# Tuning a nanobody against a SnoaL-like protein

The target, a SnoaL-like protein from Edaphobacter: MLTNLLIIPTVKAAVEALQNVDRDAWNRLFTPKAVLYDDGSPRDLKRFTQESFGRERFICIDRVANNGFYIEGDFRSDESGTFRAYFNFELNDSGRIVRLDIGKVEDVA

The starting binder, a 120-residue nanobody: EVQLVESGGGLVQPGGSLRLSCTTSTSLLKLFYVGWYRQAPGKQRELVASIINRNLTGYADSMKGRFTISRDNARNTVFLEMNNLTTEDTAVYYCNALRRSRFRPRPQYWGQGTQVTVSS

Computed backbone of the complex, before any changes:
Amino acid sequence: MLTNLLIIPTVKAAVEALQNVDRDAWNRLFTPKAVLYDDGSPRDLKRFTQESFGRERFICIDRVANNGFYIEGDFRSDESGTFRAYFNFELNDSGRIVRLDIGKVEDVA
Amino acid sequence: EVQLVESGGGLVQPGGSLRLSCTTSTSLLKLFYVGWYRQAPGKQRELVASIINRNLTGYADSMKGRFTISRDNARNTVFLEMNNLTTEDTAVYYCNALRRSRFRPRPQYWGQGTQVTVSS
């Protein structure tokens, strides 16, 4: 059960959209001005969706933090193989995503 | 500052039910998020249910169908109804809230907890 630790409905829906390559479901969860950060650097959300859907996915999600808004697990890229990734969601007061931070979880150097 | 006070814990037999309350010192309309967490002895604190705004509710899969989170704005209270309890539900239950704010991260508050014990 990939999403069995995901409690926040918006977060669960976002992961399900990514896993099912459902770009329309994904896009509906974000506000028009939502921003994406990748390892702390701004990244274009529309380009992320174009480049990642169908090519990258979680293999497992085994850590949840930040009141349910932070998730972490093994992530697989067709181009880069498997690595440990995080997604951290920020919702506005209406429950839509205004900011998503993603990146690689760094191991101890 | 927001104060959260949990109540409704106690001793119950397996198969029993309890209703927990989290009463807030401010209007629930000023809160973005209320979550119920639990911590059993020797375990990490875990989120079991959440409510965002009036009715965006979420549950841990293991609690789905047994637990219900709801809110009463007039009484400034969020409830956790727990049914069909087992000894594995024994824990201290904590209320957690994020206040609406233009600043990030949102101000966060915790209650002191209420003990739930499921035992024959």
């Amino acid at each position: 059960m990939l999403t069995n630790l995901l409690i926040i409905p918006t977060v669960k829906a976002a992961v399900e959209a990514l896993q099912n390559v459902d770009r329309d479901a994904w896009n509906r969860l974000f506000t028009p001005k939502a921003v994406l950060y990748d390892d702390g650097s701004p990244r274009d959300l529309k380009r992320f969706t174009q480049e990642s859907f169908g090519r990258e996915r979680f293999i497992c999600i085994d850590r949840v933090a930040n009141n349910g808004f932070y998730i972490e697990g093994d992530f697989r890229s067709d181009e880069s193989g498997t690595f440990r990734a995080y997604f951290n969601f920020e919702l506005n007061d209406s429950g839509r995503i205004v900011r998503l931070d993603i990146g690689k979880v760094e191991d101890v150097a | 500052e927001v104060q959260l006070v949990e109540s409704g814990g106690g001793l119950v037999q397996p198969g029993g039910s309890l209703r927990l309350s989290c009463t807030t010192s401010t209007s629930l309309l000023k809160l973005f998020y209320v979550g119920w967490y639990r911590q059993a002895p020797g375990k990490q604190r875990e989120l079991v249910a959440s409510i965002i705004n009036r009715n965006l509710t979420g549950y841990a899969d293991s609690m789905k169908g047994r637990f219900t989170i709801s809110r009463d704005n007039a009484r400034n209270t969020v409830f956790l109804e727990m049914n069909n309890l087992t000894t594995e539900d024994t824990a201290v239950y904590y209320c957690n809230a994020l206040r609406r704010s233009r600043f990030r991260p949102r101000p966060q508050y915790w209650g002191q907890g209420t003990q739930v014990t499921v035992s024959s």

The site on the target includes a nonpolar stretch at Ile7, Ile8 and Pro9, the amide of Asn67 near the ring of Phe69, and the acidic pair Glu90 and Asp93. The nanobody meets it with its framework and all three binding loops, CDR1 to CDR3. Numbering is sequential along each chain, without an antibody scheme.

All structures and binding effects here are computed, not measured. A script picks the swaps, and each mutant is built on and compared with the best so far, the working design.

## 1. Tyr33Phe, Arg54Lys and Thr57Ile

The binder's Tyr33, in CDR1, rests against target Asn67 and Phe69 and hydrogen-bonds to the Asn67 backbone. In CDR2, Arg54 has no lasting contact and Thr57 grazes target Pro9. Is this mutant an upgrade or a downgrade?

Prediction: An upgrade, and all three swaps enter the working design.

Phe33 keeps the packing without the hydrogen bond, while Lys54 and Ile57 behave like their predecessors. The hydroxyl appears dispensable, but the contacts do not explain the gain.

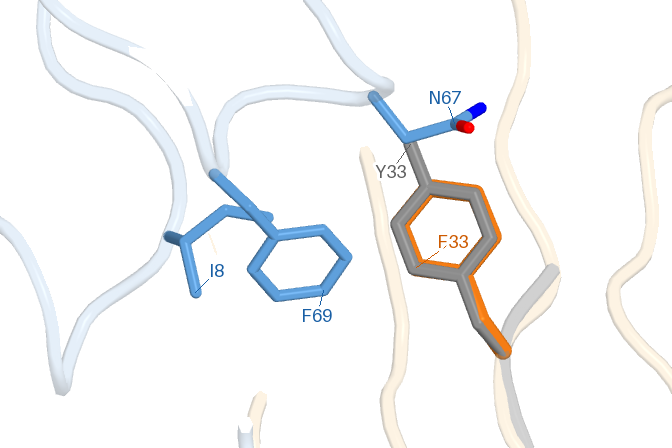
Tyr33Phe near target Ile8, Asn67 and Phe69, with the old side chain gray, the new one orange and target residues blue. The close-ups each come from a single predicted structure, whose polar contacts are dashed; some don't hold up in repeat predictions, and the text doesn't count them.

## 2. Ser50Ala and Leu56Trp

In CDR2, Ser50 brushes target Ile7 and Ile8, and Leu56 leans on target Pro9. Do these swaps enhance affinity?

Prediction: No, it is greatly diminished.

The mutant has no reliable modelled position on the target. Tryptophan may be too bulky here, though either swap could be responsible.

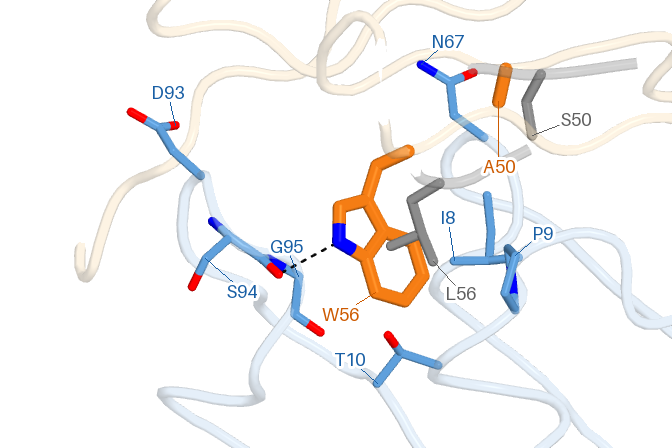
Leu56Trp and Ser50Ala, with target residues including Ile8, Pro9 and Thr10.

## 3. Phe32Ile and Gly58Asn

Phe32 in CDR1 lies against target Phe69 and Asp93, while Gly58 in CDR2 skims target Ile7 and Pro9. Is this pair likely to hurt the interaction?

Prediction: Yes, badly.

No convincing complex emerges. Losing a flat ring could spoil the packing, as could adding a side chain where glycine has none.

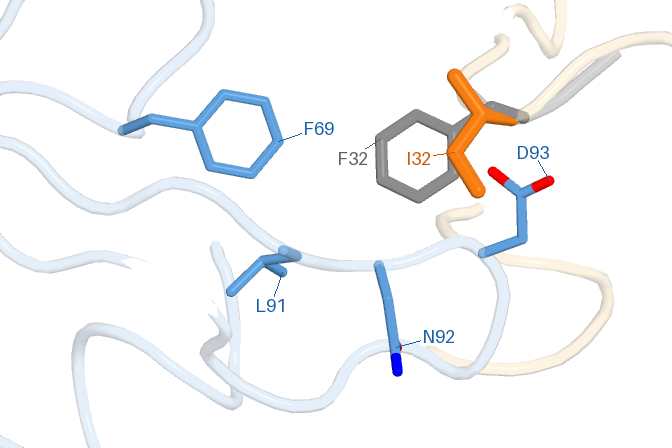
Phe32Ile laid onto the working design's pose, near target Phe69, Leu91 and Asp93.

## 4. Phe33Asp and Gly58Lys

The binder's Phe33 sits against target Asn67 and Phe69, and its Gly58 just reaches target Ile7 and Pro9. Is a mutant with charges at both positions the better binder?

Prediction: No, it is far worse.

Its placement is uncertain. Both charges would land beside nonpolar side chains, which probably offer little compensation for shedding water.

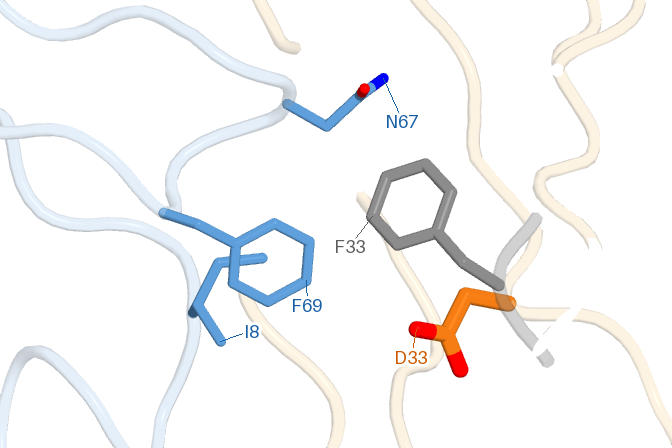
Phe33Asp overlaid on the working design's pose, beside target Ile8, Asn67 and Phe69.

## 5. Tyr59Leu and Leu98Arg

Tyr59 in CDR2 lightly touches target Leu6 and Ile7, as Leu98 in CDR3 does target Asn67 and Phe69. How do these swaps change binding?

Prediction: They erode it severely.

There is no dependable bound structure to inspect. Arginine may be too long and polar for the space near Phe69, but the lost tyrosine could matter too.

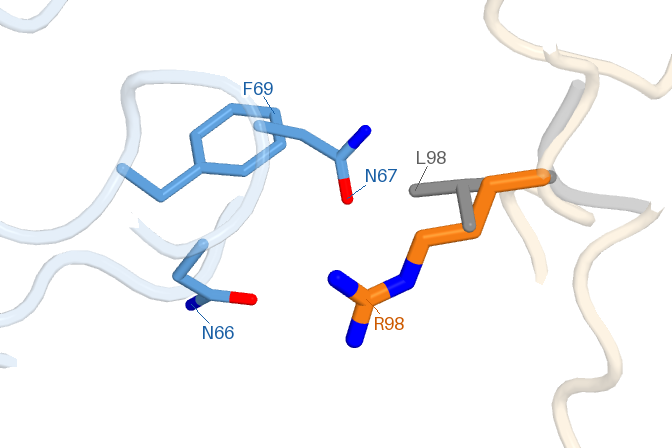
Leu98Arg placed on the working design's pose, near target Asn66, Asn67 and Phe69.

## 6. Phe32Leu

This swap replaces the CDR1 ring that meets target Phe69 and Asp93 with a smaller, branched side chain. Where does the mutant stand relative to the working design?

Prediction: Far behind.

Leu32 keeps the Asp93 contact but loses Phe69, and the binder's Arg106 moves its salt bridge from target Asp93 to Glu90. Being nonpolar seems insufficient here, perhaps because reaching Phe69 takes an aromatic ring.

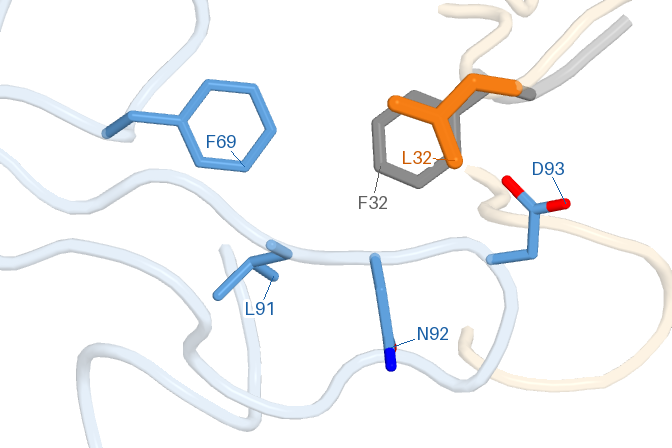
Phe32Leu among target Phe69, Leu91, Asn92 and Asp93.

## 7. Arg106Asn

Arg106 in CDR3 forms a salt bridge with target Asp93 and a hydrogen bond to the backbone of target Leu91. Is asparagine an upgrade or a downgrade?

Prediction: A large downgrade.

Asn106 holds no stable contact. The binder's Phe32 shifts from target Asp93 to Leu91, and its Lys64 comes near the like-charged target Lys12. A short, neutral side chain probably cannot span the gap, and the knock-on changes may add to the cost.

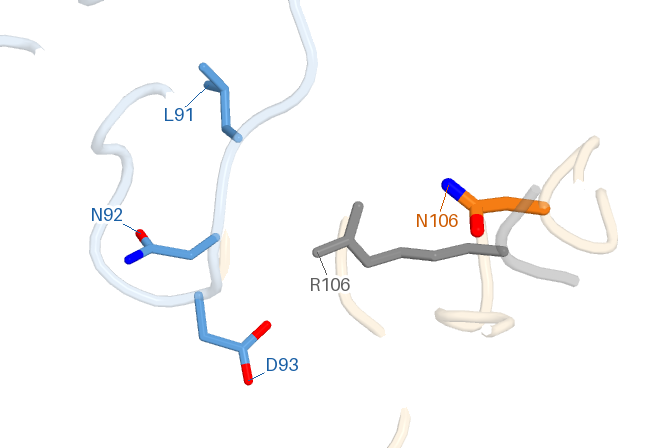
Arg106Asn with target Leu91, Asn92 and Asp93.

## 8. Gly58Ala and Arg104Met

The binder's Gly58 grazes target Ile7 and Pro9, while Arg104 in CDR3 lies along target Glu90 and pairs with its charge. Does this mutant show enhanced affinity?

Prediction: No, sharply diminished.

The binder cannot be placed with confidence. Methionine cannot form the salt bridge, and even a methyl group might crowd position 58, but the two effects are not separated.

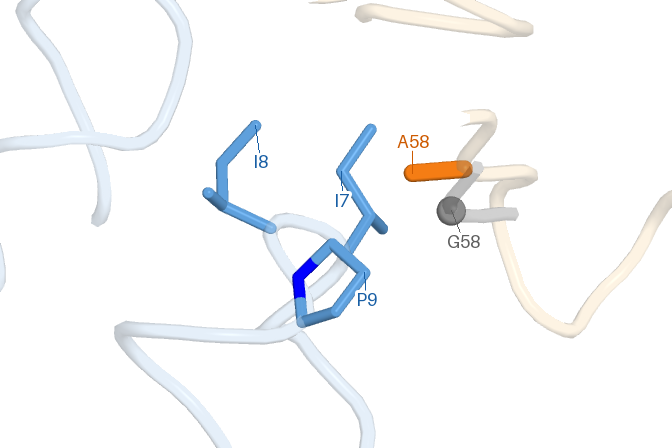
Gly58Ala beside target Ile7, Ile8 and Pro9.

## 9. Phe33Asp

This swap from mutant 4 now comes alone, removing the CDR1 ring that rests on target Asn67 and Phe69. Is it likely to hurt?

Prediction: Yes, severely.

No trustworthy complex results, even with the binder's Gly58 intact. A small, charged carboxylate is presumably a poor substitute for a ring against Phe69.

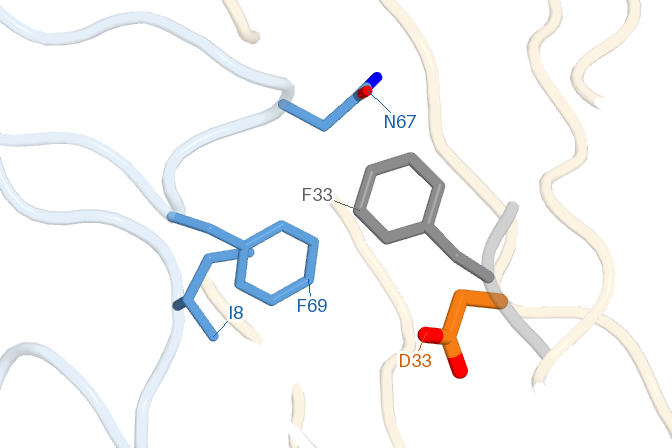
Phe33Asp superimposed on the working design's pose, with target Ile8, Asn67 and Phe69.

## 10. Phe32Leu, Leu56Phe and Tyr59Gln

The binder's Phe32 contacts target Phe69 and Asp93, its Leu56 meets Pro9, and its Tyr59 brushes Leu6 and Ile7. Is the triple mutant the better binder?

Prediction: No, it is much worse.

Its binding geometry is unresolved. Phe32Leu is already costly alone, so this says little about the other two swaps.

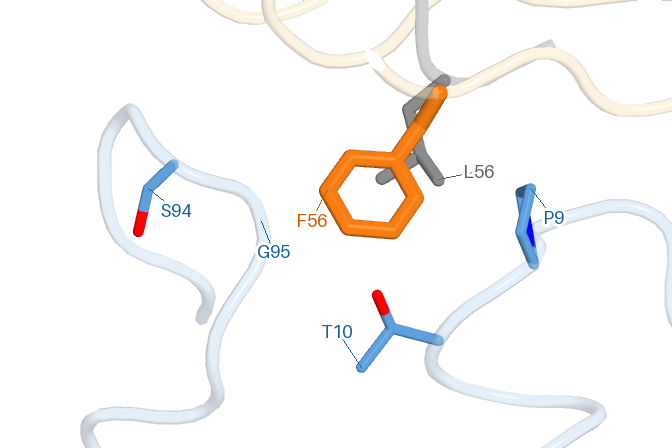
Leu56Phe near target Pro9, Thr10, Ser94 and Gly95.

## 11. Leu98Ser and Gln108Thr

In CDR3, Leu98 skims target Asn67 and Phe69, and Gln108 hydrogen-bonds to that same Asn67. What does shortening both do to binding?

Prediction: It weakens binding greatly.

No clear bound arrangement appears. Serine may leave a gap and threonine may fall short of Asn67, though neither can be singled out.

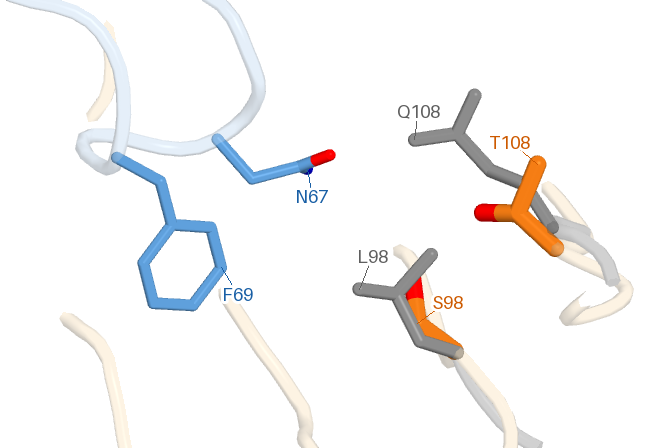
Leu98Ser and Gln108Thr laid onto the working design's pose, by target Asn67 and Phe69.

## 12. Phe32Tyr

This swap adds a hydroxyl to the CDR1 ring touching target Phe69 and Asp93. Where does it leave the mutant?

Prediction: Behind the working design.

Tyr32 keeps Phe69 and trades its Asp93 contact for a hydrogen bond to the target's Leu91 backbone. The binder's Ile52 and Asn53 gain contacts with target Ile8 and Asp93 respectively, but its Arg106 loses both Leu91 and Asp93. The hydroxyl may displace the arginine, while the retained ring could explain why tyrosine costs less than leucine.

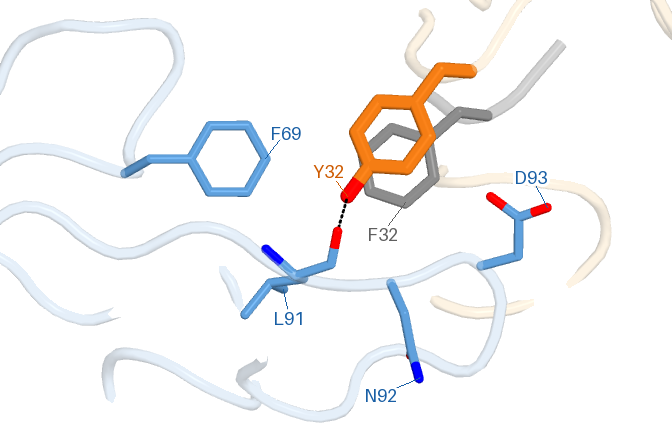
Phe32Tyr with target Phe69, Leu91, Asn92 and Asp93.

## 13. Phe32Tyr and Arg104Val

The same swap beside target Phe69 and Asp93 now joins one at Arg104, the binder's salt-bridge partner for target Glu90. Upgrade or downgrade?

Prediction: A steep downgrade.

Tyr32 behaves as before, and target Asp93 again gains the binder's Asn53 and loses its Arg106. Val104 hardly reaches Glu90. Since the drop exceeds that of Phe32Tyr alone, the missing charge pair at 104 probably matters.

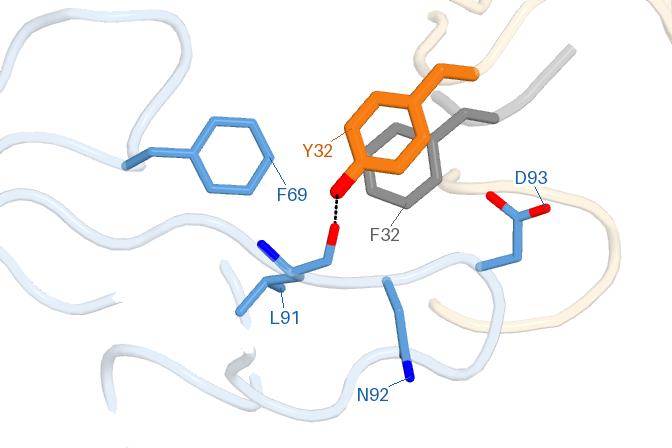
This mutant's Phe32Tyr swap, near target Phe69, Leu91 and Asp93.

## 14. Asn53Gly and Phe103Asn

Asn53 in CDR2 hydrogen-bonds to the backbone of target Asp93, while Phe103 in CDR3 has no persistent target contact. Do these swaps enhance affinity?

Prediction: Yes, and both join the working design.

Gly53 only grazes Asp93, and the binder's Arg106 loses its salt bridge there. However, its Phe32 now packs against target Leu91, and its Ile52 against Ile8. Glycine may let CDR2 settle closer, although Phe103Asn could also contribute.

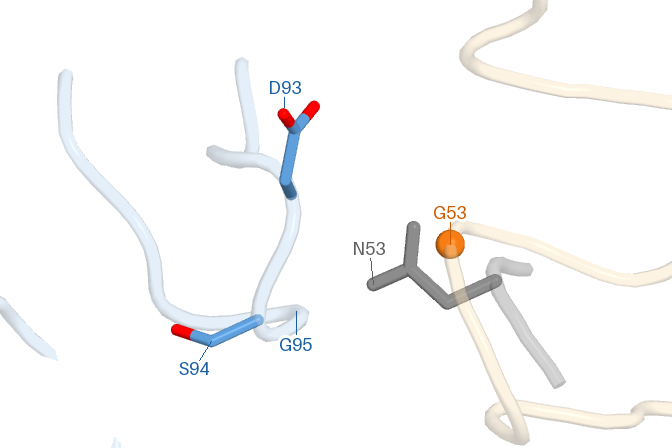
Asn53Gly beside target Asp93, Ser94 and Gly95.

## 15. Ile52Leu and Gly58Arg

In CDR2, Ile52 nestles against target Ile8 and Phe69, and Gly58 brushes target Ile7 and Pro9. Are these swaps likely to hurt?

Prediction: Yes, a great deal.

Like every mutant so far that replaces Gly58, this one finds no credible fit. That suggests little room there, though a second swap clouds each case.

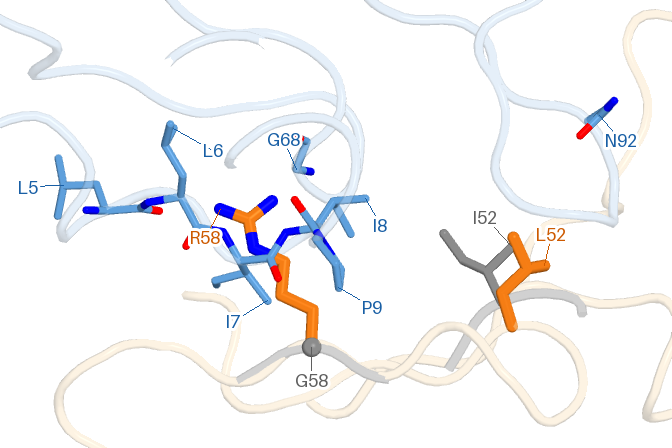
Ile52Leu and Gly58Arg overlaid on the working design's pose, with target residues including Ile7, Ile8 and Pro9.

## 16. Ile52Val

This swap trims one carbon from the CDR2 side chain touching target Ile8 and Phe69. Is the result the better binder?

Prediction: Yes, and it becomes the working design.

Val52 keeps both contacts, and the binder's Lys54 gains a backbone-to-backbone hydrogen bond with target Asp93. In CDR3, Arg100 stops packing against Asp93 and Arg106 loses its hydrogen bond to target Leu91. The smaller side chain may let the two backbones approach each other.

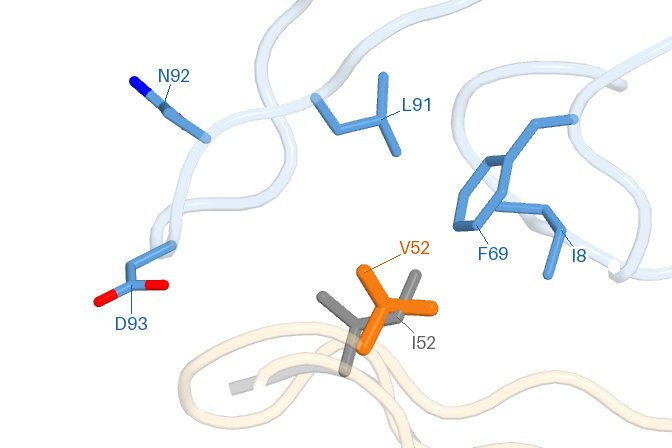
Ile52Val with target residues including Ile8, Phe69 and Asp93.

## 17. Phe33His, Leu56Gln and Arg104His

The binder's Phe33 meets target Asn67 and Phe69, its Leu56 rests on Pro9, and its Arg104 pairs with Glu90. How does swapping all three change binding?

Prediction: It erodes binding heavily.

The nanobody shifts. His33 keeps Phe69 and bonds to Asn67 through its own backbone, Gln56 moves to target Gly95, and His104 has no steady partner. The binder's Tyr37 and Ser50 gain hydrogen bonds to the Asn67 backbone, but its Phe32 loses target Leu91 and Asn92, and its Val52 loses Ile8. The new polar contacts apparently cannot replace the lost packing and salt bridge.

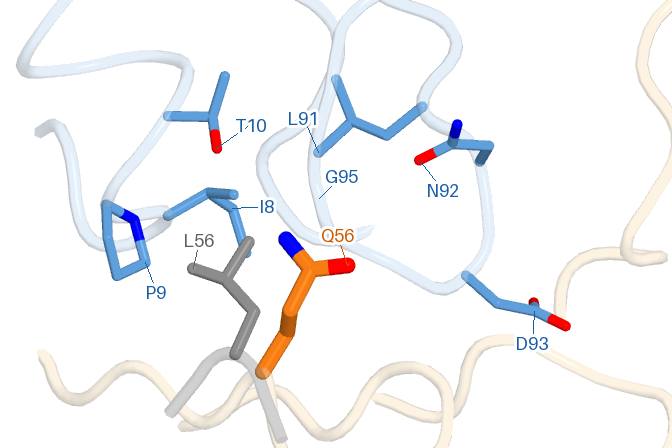
Leu56Gln among target residues including Pro9, Thr10 and Gly95.

## 18. Leu56Tyr

Leu56 in CDR2 sits against target Pro9. With a tyrosine there, where does the mutant stand?

Prediction: Far behind the working design.

Tyr56 touches target Pro9, Thr10 and Gly95 and hydrogen-bonds to both the side chain and backbone of Thr10. Yet the backbone bond between binder Lys54 and target Asp93 disappears. The larger ring may prop CDR2 out of position, though the contacts alone hardly explain so large a drop.

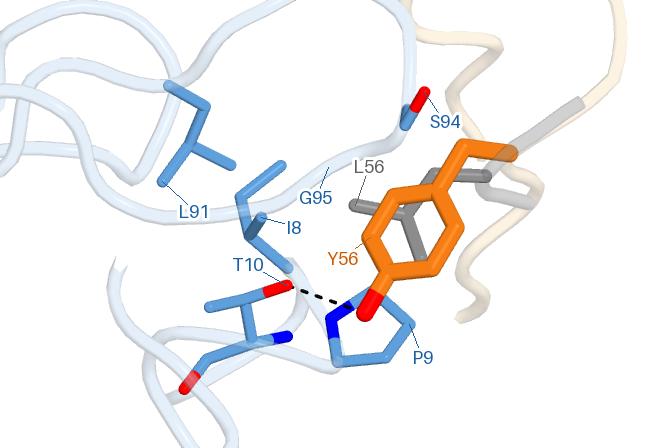
Leu56Tyr near target residues including Pro9, Thr10 and Gly95.

## 19. Gln108Arg

Gln108 in CDR3 hydrogen-bonds to target Asn67. Is arginine an upgrade or a downgrade?

Prediction: Neither; it is a sideways move, and the working design keeps Gln108.

Arg108 bonds to target Asn66 as well as Asn67. The added bond may only offset the cost of pinning down a long, flexible side chain.

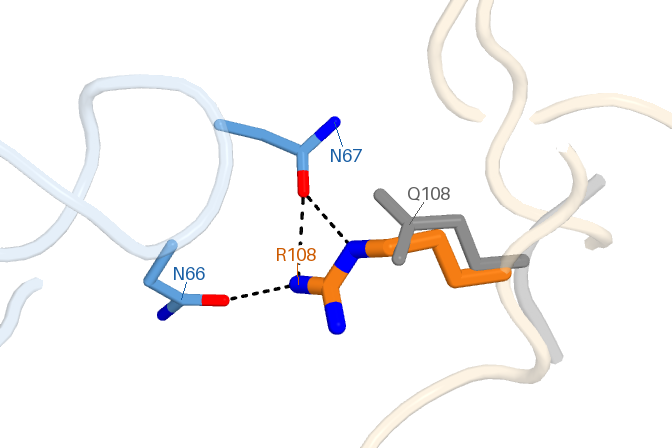
Gln108Arg beside target Asn66 and Asn67.

## What this target wants

The best design is mutant 16, which carries Tyr33Phe, Ile52Val, Asn53Gly, Arg54Lys, Thr57Ile and Phe103Asn. It is predicted to bind far better than the start, with a confidently modelled interface.

Its sequence: EVQLVESGGGLVQPGGSLRLSCTTSTSLLKLFFVGWYRQAPGKQRELVASIVGKNLIGYADSMKGRFTISRDNARNTVFLEMNNLTTEDTAVYYCNALRRSRNRPRPQYWGQGTQVTVSS

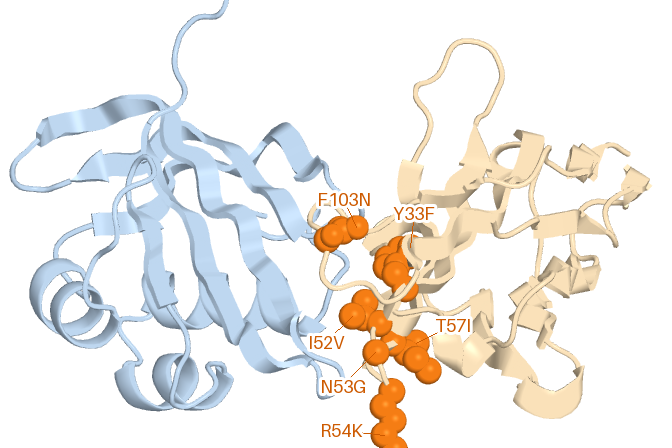
The final complex, with the target pale blue, the binder pale orange and side chains that differ from the start as orange spheres.

The predictions favor phenylalanine at binder positions 32 and 33, both against target Phe69. In CDR2 they favor compact residues: valine at 52 against target Ile8 and Phe69, leucine at 56 on target Pro9, and possibly glycine at 53 and 58, neither of which is tested alone.

Around that core, the best model pairs the binder's Arg104 and Arg100 with target Glu90 and Asp93, and bonds its Lys54 backbone to that of Asp93. Target Asn67 makes hydrogen bonds with the binder's Tyr37, Asn96 and Gln108, with arginine also tolerated at 108. Framework residues Leu47 and Ala60 cover target Ile7, and the binder's Asp61 pairs with target Lys12, though no swap tests these three.

The predictions disfavor leucine or tyrosine at binder position 32, aspartate at 33, tyrosine at 56 and, probably, losing the charge at 104. Asparagine at 106 also fares poorly, although later improvements give up that arginine's original contacts. Overall, they favor a snug fit with the aromatic packing intact over larger side chains that simply add contacts.